Researcher: The target is a Siphovirus-type tail component C-terminal domain-containing protein from Microbacteriaceae, possibly just one domain of it.

Target sequence: MPTRTLGSLNLDTLDDQGVAWTVTDVEGWGATGSSVSQTARARRSGSNSGRKFAQARAMTVHGSVEAPSNFLAAAAIDRLNQAVDLNLTRLTIDEGTGPRWVDVFKTGDVVPDWINDRAFDYSFAVGSDDWRKFGTEVTDSTKLPSTVGGLTLPHTIPFSINATSVTGQVKLTNPGNERGPVMLRIDGPCAGPVITHVSSGAQLIFSSSLVLGPGEYLEVDMEKKTAKANGQSSRSLYILSRGWSNFDPGNNTWSFTAATFNANSKLTVTARPAWL

Starting minibinder: SVDMKISEEEINELIKAVDEIDVEAFKKQMQKIMLRILRENKDLSPEEKLEIRRQFHKLSHFIVKNSKNKKFRKEIKQIIYDFMDKLQKKFEGS

A model of the two together, with the target as the first chain:
């Protein structure tokens, strides 16, 4: 049973007042806008190593409403007009493989076409700034071990542990077919964090002069290429190596270390699966 | 058991509306047929009834979208019978 929602409005339901909502087509859900960017890329100066331009996904939703009364049908029109918003609203579609969503804004008015005083067909147009469809975010974290590799020992150990080889790892899987965004959160105390995306070899290296105290944190948006301390202050000037990474389809591992750290130093990775 | 049959009178009203390119009359007759099917199949679950509504609205949208094409209009009777047969088969095993 497919489900489609726009914000809080369920477009595929028989509600508790007997109003039947059905979606008959979502034009542009399966289509990709990737062909539009080819002309724009041909006109730009020389470097293809840079950025892929985000392309709007244009969609038209077609559906029907059947109500037990004219009052409930008219109320359904009001619900549609409220849900189809100039501000971003989340369109979520689950065709049986789990929910996928796109944040959309109104590009065309709701157009009702009445069948009788209790029933109408409708259409509306929406667009998005991103061509990708996103799945449910996945997240995991790791801490750095103590100075003896995280071991709690009663007296002595028969071997030495080299603290410079100590790392924490976060492993996440993208079930999608497209690269998704990655957000990092690094909780202090630590200085000079280093994050390595293992499969790509990308390393994001911060200077040891970047110090996070207890309760301080750094948020890194790997797609927007920003690093902000404590929610506000840019720390991009501390970046020694700009090894930005993506949530590639399949398995991803981020290794975490720092120039100085303790048992409370923590990396959290939040990533979003993506489909074309 | 389920009964997803369309009468000759019902299909003739649909064909008449399409031949006249009377979208309003076509949609009203499609809804009338759908509501009869839902009323006469009382044992269907709310989810199954919603699916039937979805299928009727999809067919209605498809026919309206193509109704100005003369070649398409010649095939509408068969398209509607094939649709009703598919509905019968889909819900027979319920």
């Amino acid at each position: 049973m497919p489900t489609r929602t726009l914000g809080s409005l369920n477009l595929d339901t028989l509600d508790d007042q007997g109003v039947a909502w059905t979606v008959t087509d979502v034009e542009g859900w399966g289509a990709t806008g990737s062909s539009v960017s080819q002309t724009a890329r041909a006109r730009r100066s020389g470097s293809n190593s840079g950025r892929k331009f985000a392309q709007a996904r244009a969609m038209t939703v077609h559906g029907s409403v059947e109500a037990p009364s004219n009052f409930l049908a008219a109320a359904a029109i009001d619900r549609l007009n409220q849900a189809v918003d100039l501000n971003l609203t989340r369109l979520t579609i689950d065709e049986g493989t789990g929910p996928r969503w796109v944040d959309v804004f109104k590009t065309g008015d709701v157009v009702p076409d009445w069948i009788n005083d209790r029933a109408f067909d409708y259409s509306f147009a929406v667009g998005s700034d991103d061509w990708r469809k996103f799945g449910t975010e996945v997240t995991d974290s790791t801490k750095l071990p103590s100075t003896v590799g995280g071991l709690t020992l009663p007296h002595t150990i028969p071997f030495s542990i080299n603290a410079t080889s100590v790392t924490g790892q976060v492993k996440l899987t993208n079930p999608g077919n497209e690269r998704g965004p990655v957000m990092l959160r690094i909780d202090g105390p630590c200085a000079g964090p280093v994050i390595t995306h293992v499969s790509s070899g990308a390393q994001l290296i911060f200077s040891s002069s970047l110090v996070l105290g207890p309760g301080e944190y750094l948020e890194v948006d790997m797609e927007k290429k920003t690093a902000k301390a404590n929610g506000q202050s840019s720390r991009s000037l501390y970046i020694l190596s700009r090894g930005w990474s993506n949530f590639d389809p399949g398995n991803n591992t981020w290794s975490f270390t720092a120039a100085t750290f303790n048992a409370n130093s923590k990396l959290t990775v939040t990533a979003r699966p993506a489909w074309l | 058991s389920v009964d997803m049959k369309i009468s000759e009178e019902e299909i003739n009203e649909l064909i008449k509306a399409v031949d006249e390119i009377d979208v309003e009359a076509f949609k009203k007759q499609m809804q009338k047929i759908m509501l009869r099917i839902l009323r006469e199949n009382k044992d269907l679950s709310p989810e199954e009834k919603l699916e039937i509504r979805r299928q009727f609205h999809k067919l209605s949208h498809f026919i309206v979208k193509n109704s100005k094409n003369k070649k398409f209009r010649k095939e509408i009777k068969q398209i509607i019978y094939d649709f009703m047969d598919k509905l019968q088969k889909k819900f027979e095993g319920s």

Modeller: Plausible as they may seem, all the structures and binding effects here are computed, not measured.

Researcher: The first mutant is p.Glu24Gln/p.Gln31His, both in the binder's helix 2. Glu24 has no stable contact, while Gln31 hydrogen-bonds to the target's Glu66 and Asn116 and rests against Ile115. What happens?

Modeller: The pair is predicted to be advantageous and becomes the current lead. Gln24 hydrogen-bonds to the backbone of the target's Trp114. His31 loses the Asn116 bond but keeps Glu66 and Ile115, and also reaches Ala119. Both the new backbone bond and the ring's broader fit could help, so neither swap gets sole credit.

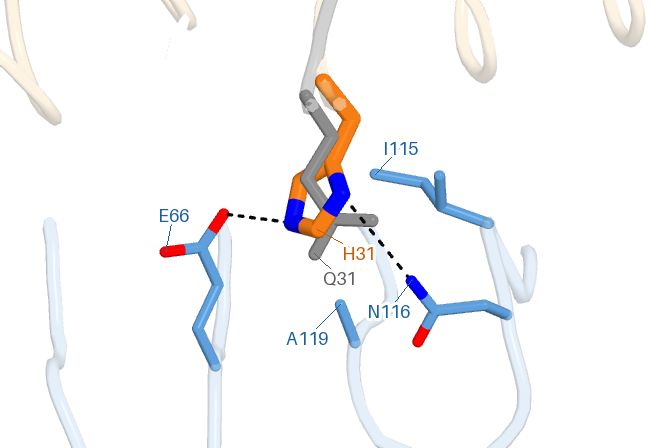
The binder's p.Gln31His near target Glu66, Ile115, Asn116 and Ala119, with the old side chain gray, the new one orange and target residues blue. Only one of the repeated predictions is pictured each time, with dashes for its possible hydrogen bonds; the text counts only contacts that most of the models share.

Researcher: What about p.Lys27Asn/p.Glu51Gln? The binder's Lys27, in helix 2, forms salt bridges with the target's Asp113 and Asp121. Glu51, in helix 3, only grazes the target's Met1.

Modeller: This mutant is far less likely to bind, by the model, and has no reliable placement on the target. Short, neutral asparagine cannot form salt bridges, which is a plausible cause, though the swap at 51 may contribute.

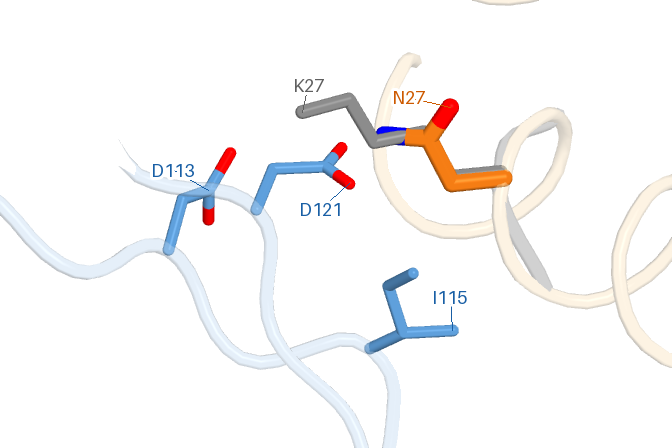
The binder's p.Lys27Asn, laid onto the earlier pose, near target Asp113, Ile115 and Asp121.

Researcher: The binder's His57, in helix 3, sits against the target's Ser64 and hydrogen-bonds to it and to Glu66. How does p.His57Arg fare?

Modeller: It is predicted to be tolerated, about level with the current lead, which stays. Arg57 gives up those hydrogen bonds but touches the target's Ser64 and Ile115 and forms a salt bridge with Asp121. Elsewhere, the binder's Arg54, His61 and Lys65 lose contact with the target's Pro2, His62 and Glu27, respectively. Gains and losses seem to cancel.

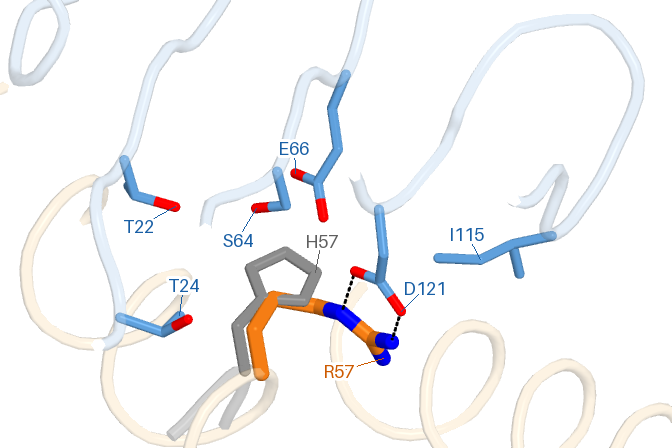
The binder's p.His57Arg near target Ser64, Glu66, Ile115 and Asp121.

Researcher: And p.His57Leu, replacing that same partner of the target's Ser64 and Glu66?

Modeller: The prediction is that it is damaging. Leu57 lies against the target's Thr22 and Ser64 but cannot hydrogen-bond through its side chain. The binder's His31 also loses its bond to the target's Glu66, and new contacts around target Asp25 apparently don't compensate. Since histidine and arginine each engage an acidic residue, this position probably needs a polar partner for one.

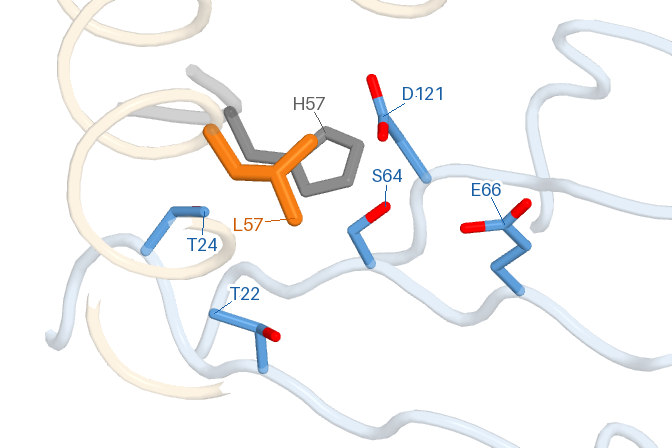
The binder's p.His57Leu near target Thr22, Ser64 and Glu66.

Researcher: Next is p.Glu51Leu, where the binder's glutamate just brushes the target's Met1.

Modeller: By the model, that mutant is less likely to bind. Leu51 finds no lasting partner. The binder's Leu50 comes away from the target's Thr13 and Thr22, and binder Arg53 from target Ala20, although binder His61 gains a bond to target Asp25. Residue 51's own contacts don't explain the result, so the effect may be indirect.

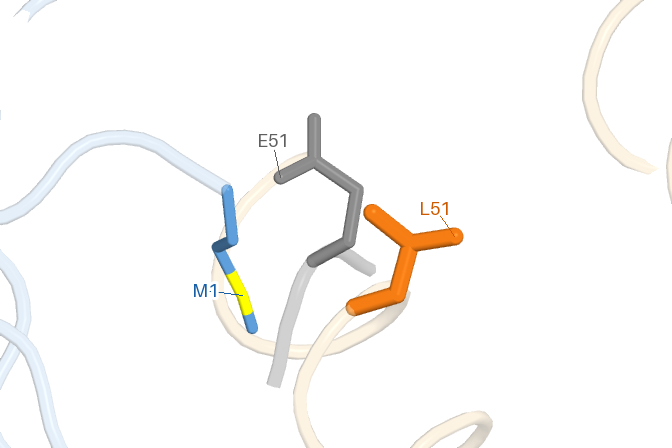
The binder's p.Glu51Leu near target Met1.

Researcher: What of p.Met34Trp/p.Arg54Ile? The binder's Met34, in helix 2, lightly touches the target's Glu66. Arg54, in helix 3, contacts the target's Pro2 and Thr22 and forms a salt bridge with Asp12, but lies near the positive Arg4.

Modeller: Together they are predicted to be severely damaging, and the binder's position becomes uncertain. Tryptophan may crowd the area around the target's Glu66, or isoleucine may leave polar groups without a partner. This mutant cannot separate those possibilities.

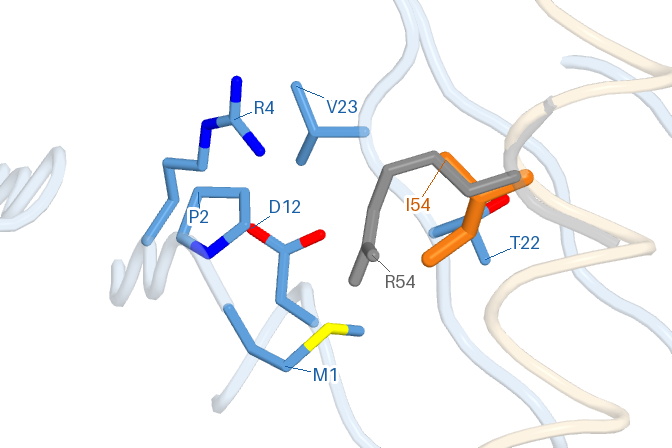
The binder's p.Arg54Ile, laid onto the earlier pose, near target Pro2, Arg4, Asp12 and Thr22.

Researcher: Then p.Gln24Leu/p.Leu50Lys. The binder's Gln24 bonds to the backbone of the target's Trp114, and Leu50, in helix 3, nestles against the target's Thr13 and Thr22.

Modeller: The model makes this one much less likely to bind, with no trustworthy docked arrangement. Leucine cannot make the side-chain hydrogen bond at 24, and lysine puts a charge where a nonpolar group fitted. Either or both could be responsible.

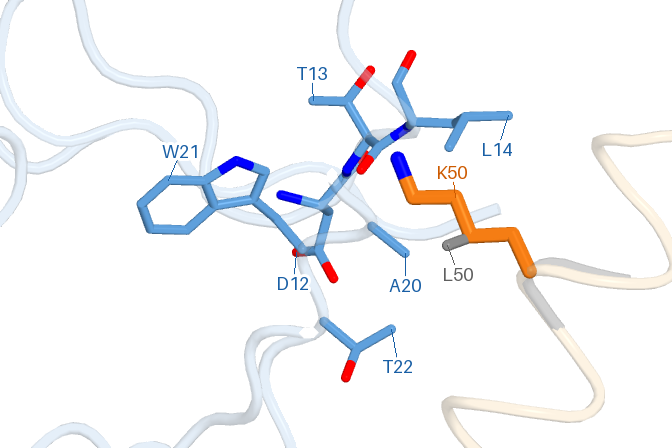
The binder's p.Leu50Lys, laid onto the earlier pose, near target Thr13, Leu14, Ala20 and Thr22.

Researcher: Farther along helix 3, the binder's His61 leans on the target's His62. What does p.His61Tyr do?

Modeller: It is predicted to be advantageous, and joins Gln24 and His31 in the current lead. Tyr61 spreads across the target's Thr24, Asp25 and His62, hydrogen-bonding to Asp25, Glu27 and His62. The binder's Lys65 also gains a salt bridge with target Asp25. A larger ring tipped with a hydroxyl probably suits this polar strand surface because it can both cover it and bond to it.

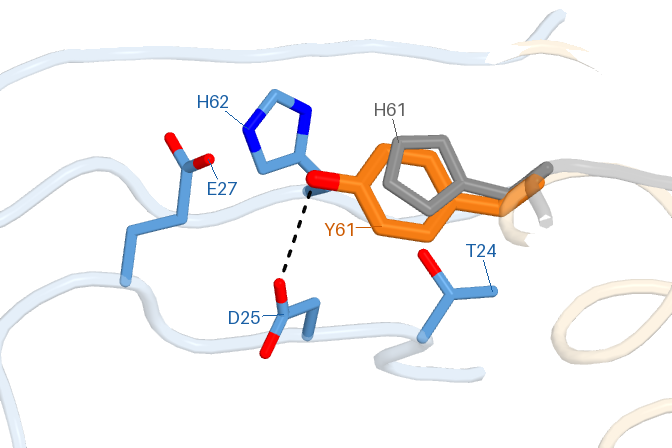
The binder's p.His61Tyr near target Thr24, Asp25, Glu27 and His62.

Researcher: With Tyr61 in place, how does p.Glu51Leu behave? The binder's Glu51 still only skims the target's Met1.

Modeller: It is again predicted to be damaging. Leu51 makes the same faint contact, while the binder's Tyr61 loses its hydrogen bond to the target's His62. The local contacts offer little explanation, but leucine compares poorly with glutamate in both backgrounds.

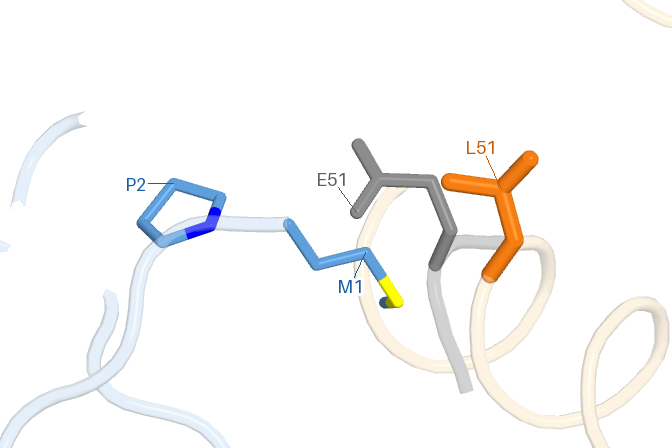
The binder's p.Glu51Leu near target Met1 and Pro2.

Researcher: Now p.Arg54Gln. The binder's Arg54 touches the target's Met1, Pro2 and Thr22, with its salt bridge to Asp12 and its charge close to Arg4.

Modeller: This mutant is more likely to bind, by the model, and takes over as the current lead. Gln54 stays against the target's Thr22 and hydrogen-bonds to the backbone of Trp21. The binder's Leu50 gains the target's Leu14 and Ala20, and binder His31 bonds to target Asn116. Removing the repulsion and gaining a backbone bond probably outweigh the losses, which include the Asp12 bridge and the links from binder Tyr61 and Lys65 to target His62 and Glu27.

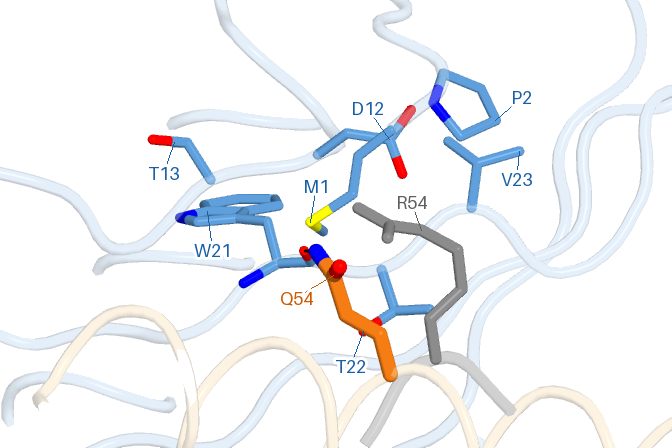
The binder's p.Arg54Gln near target Asp12, Trp21 and Thr22.

Researcher: How about p.Gln54Met, replacing the glutamine that touches the target's Thr22 and bonds to its Trp21 backbone?

Modeller: A damaging effect is predicted. Met54 contacts the target's Met1, Asp12 and Thr22, but the backbone bond is gone. Methionine is also neutral and of similar size, so glutamine's advantage likely involves its amide and goes beyond removing a charge.

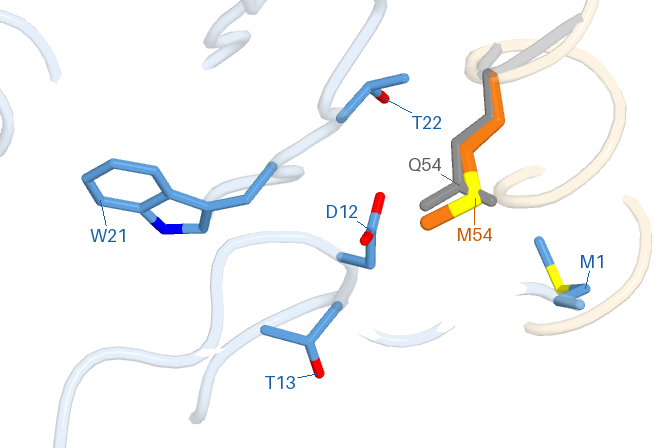
The binder's p.Gln54Met near target Met1, Asp12, Trp21 and Thr22.

Researcher: Consider p.Leu50Phe/p.Glu92Ala. The binder's Leu50 now sits on the target's Thr13, Leu14 and Ala20, while its Glu92, in a loop, has no regular target contact.

Modeller: The pair is predicted to be tolerated, with no clear gain, so the current lead stands. Phe50 covers the same patch, Ala92 makes no lasting contact, and the binder's His57 loses touch with the target's Thr22. The largely nonpolar patch seems to accept a ring.

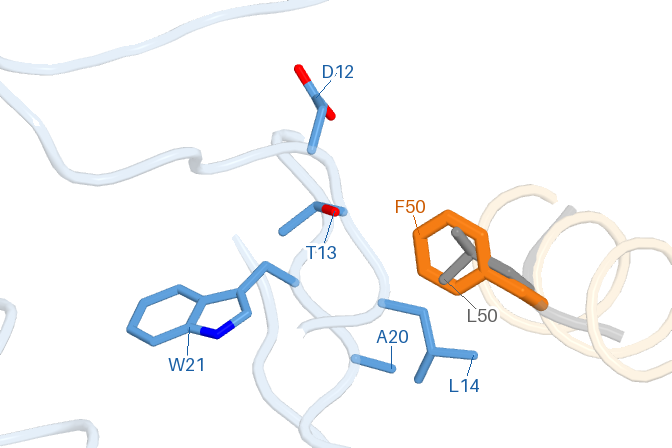
The binder's p.Leu50Phe, from the paired swaps, near target Thr13, Leu14 and Ala20.

Researcher: And p.Leu50Phe alone, at that site on the target's Thr13, Leu14 and Ala20?

Modeller: It is about as likely to bind as the current lead, by the model, and isn't carried forward. Phenylalanine reaches the same partners as leucine, so its extra bulk seems to add nothing. The comparison also suggests that the swap at 92 has little effect.

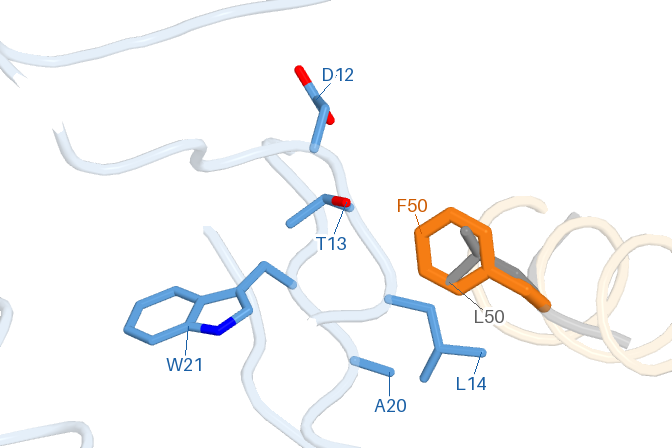
The binder's p.Leu50Phe alone, near target Thr13, Leu14 and Ala20.

Researcher: What about p.Gln24Phe/p.Leu50Ala? In the current lead, the binder's Gln24 hydrogen-bonds to the target's Asp113, and Leu50 covers Thr13, Leu14 and Ala20.

Modeller: That combination is predicted to be strongly damaging. Phe24 trades the bond for contact with the target's Ile115, and Ala50 leaves its patch, only grazing Met1. The binder's Gln54 also loses its bond to the target's Trp21 backbone. Alanine may be too small to support this part of the interface, but the simultaneous change at 24 leaves the cause unresolved.

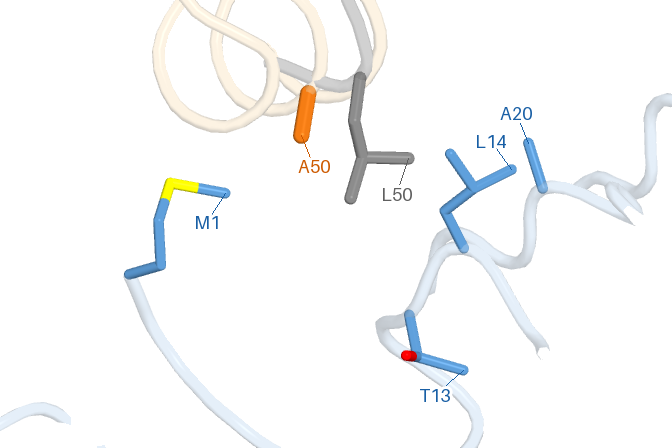
The binder's p.Leu50Ala near target Met1, Thr13, Leu14 and Ala20.

Researcher: Which design comes out best overall?

Modeller: The one carrying p.Glu24Gln/p.Gln31His/p.Arg54Gln/p.His61Tyr. By the model, it is far more likely to bind than the starting design, and its interface is predicted with confidence.

Final sequence: SVDMKISEEEINELIKAVDEIDVQAFKKQMHKIMLRILRENKDLSPEEKLEIRQQFHKLSYFIVKNSKNKKFRKEIKQIIYDFMDKLQKKFEGS

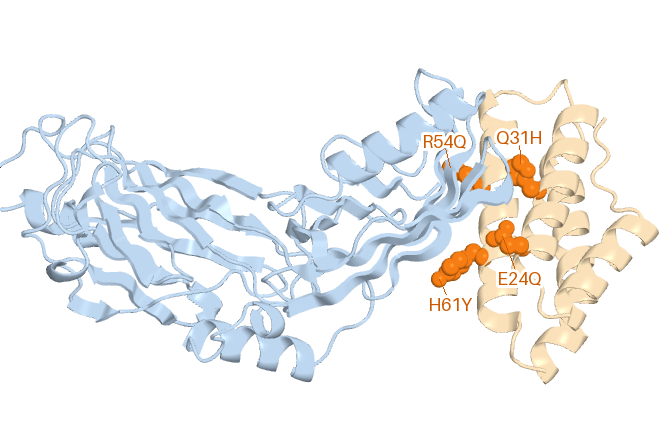
The whole final complex, with the target pale blue, the binder pale orange and side chains that differ from the start as orange spheres.

Researcher: So what does this target want from a binder?

Modeller: The predictions favor a pair of helices offering well-placed polar groups to the target's strands. On the binder's helix 2, they favor Gln24 and positive Lys27 facing the target's Asp113, with Lys27 also reaching Asp121, and His31 between the target's Glu66, Ile115 and Asn116. These positions change only in paired swaps, so their individual importance is less certain.

On helix 3, the predictions favor leucine or phenylalanine at 50 over the target's Thr13, Leu14 and Ala20, and a neutral amide at 54 for its Trp21 backbone. Position 57 suits histidine or arginine, able to engage a target acid, and 61 suits tyrosine across the target's Thr24, Asp25 and His62.

They disfavor leucine at binder positions 51 and 57, and methionine or arginine in place of Gln54. With less certainty, they also argue against removing Lys27's charge, adding bulk at 34, making 24 nonpolar, or putting a charged or tiny side chain at 50.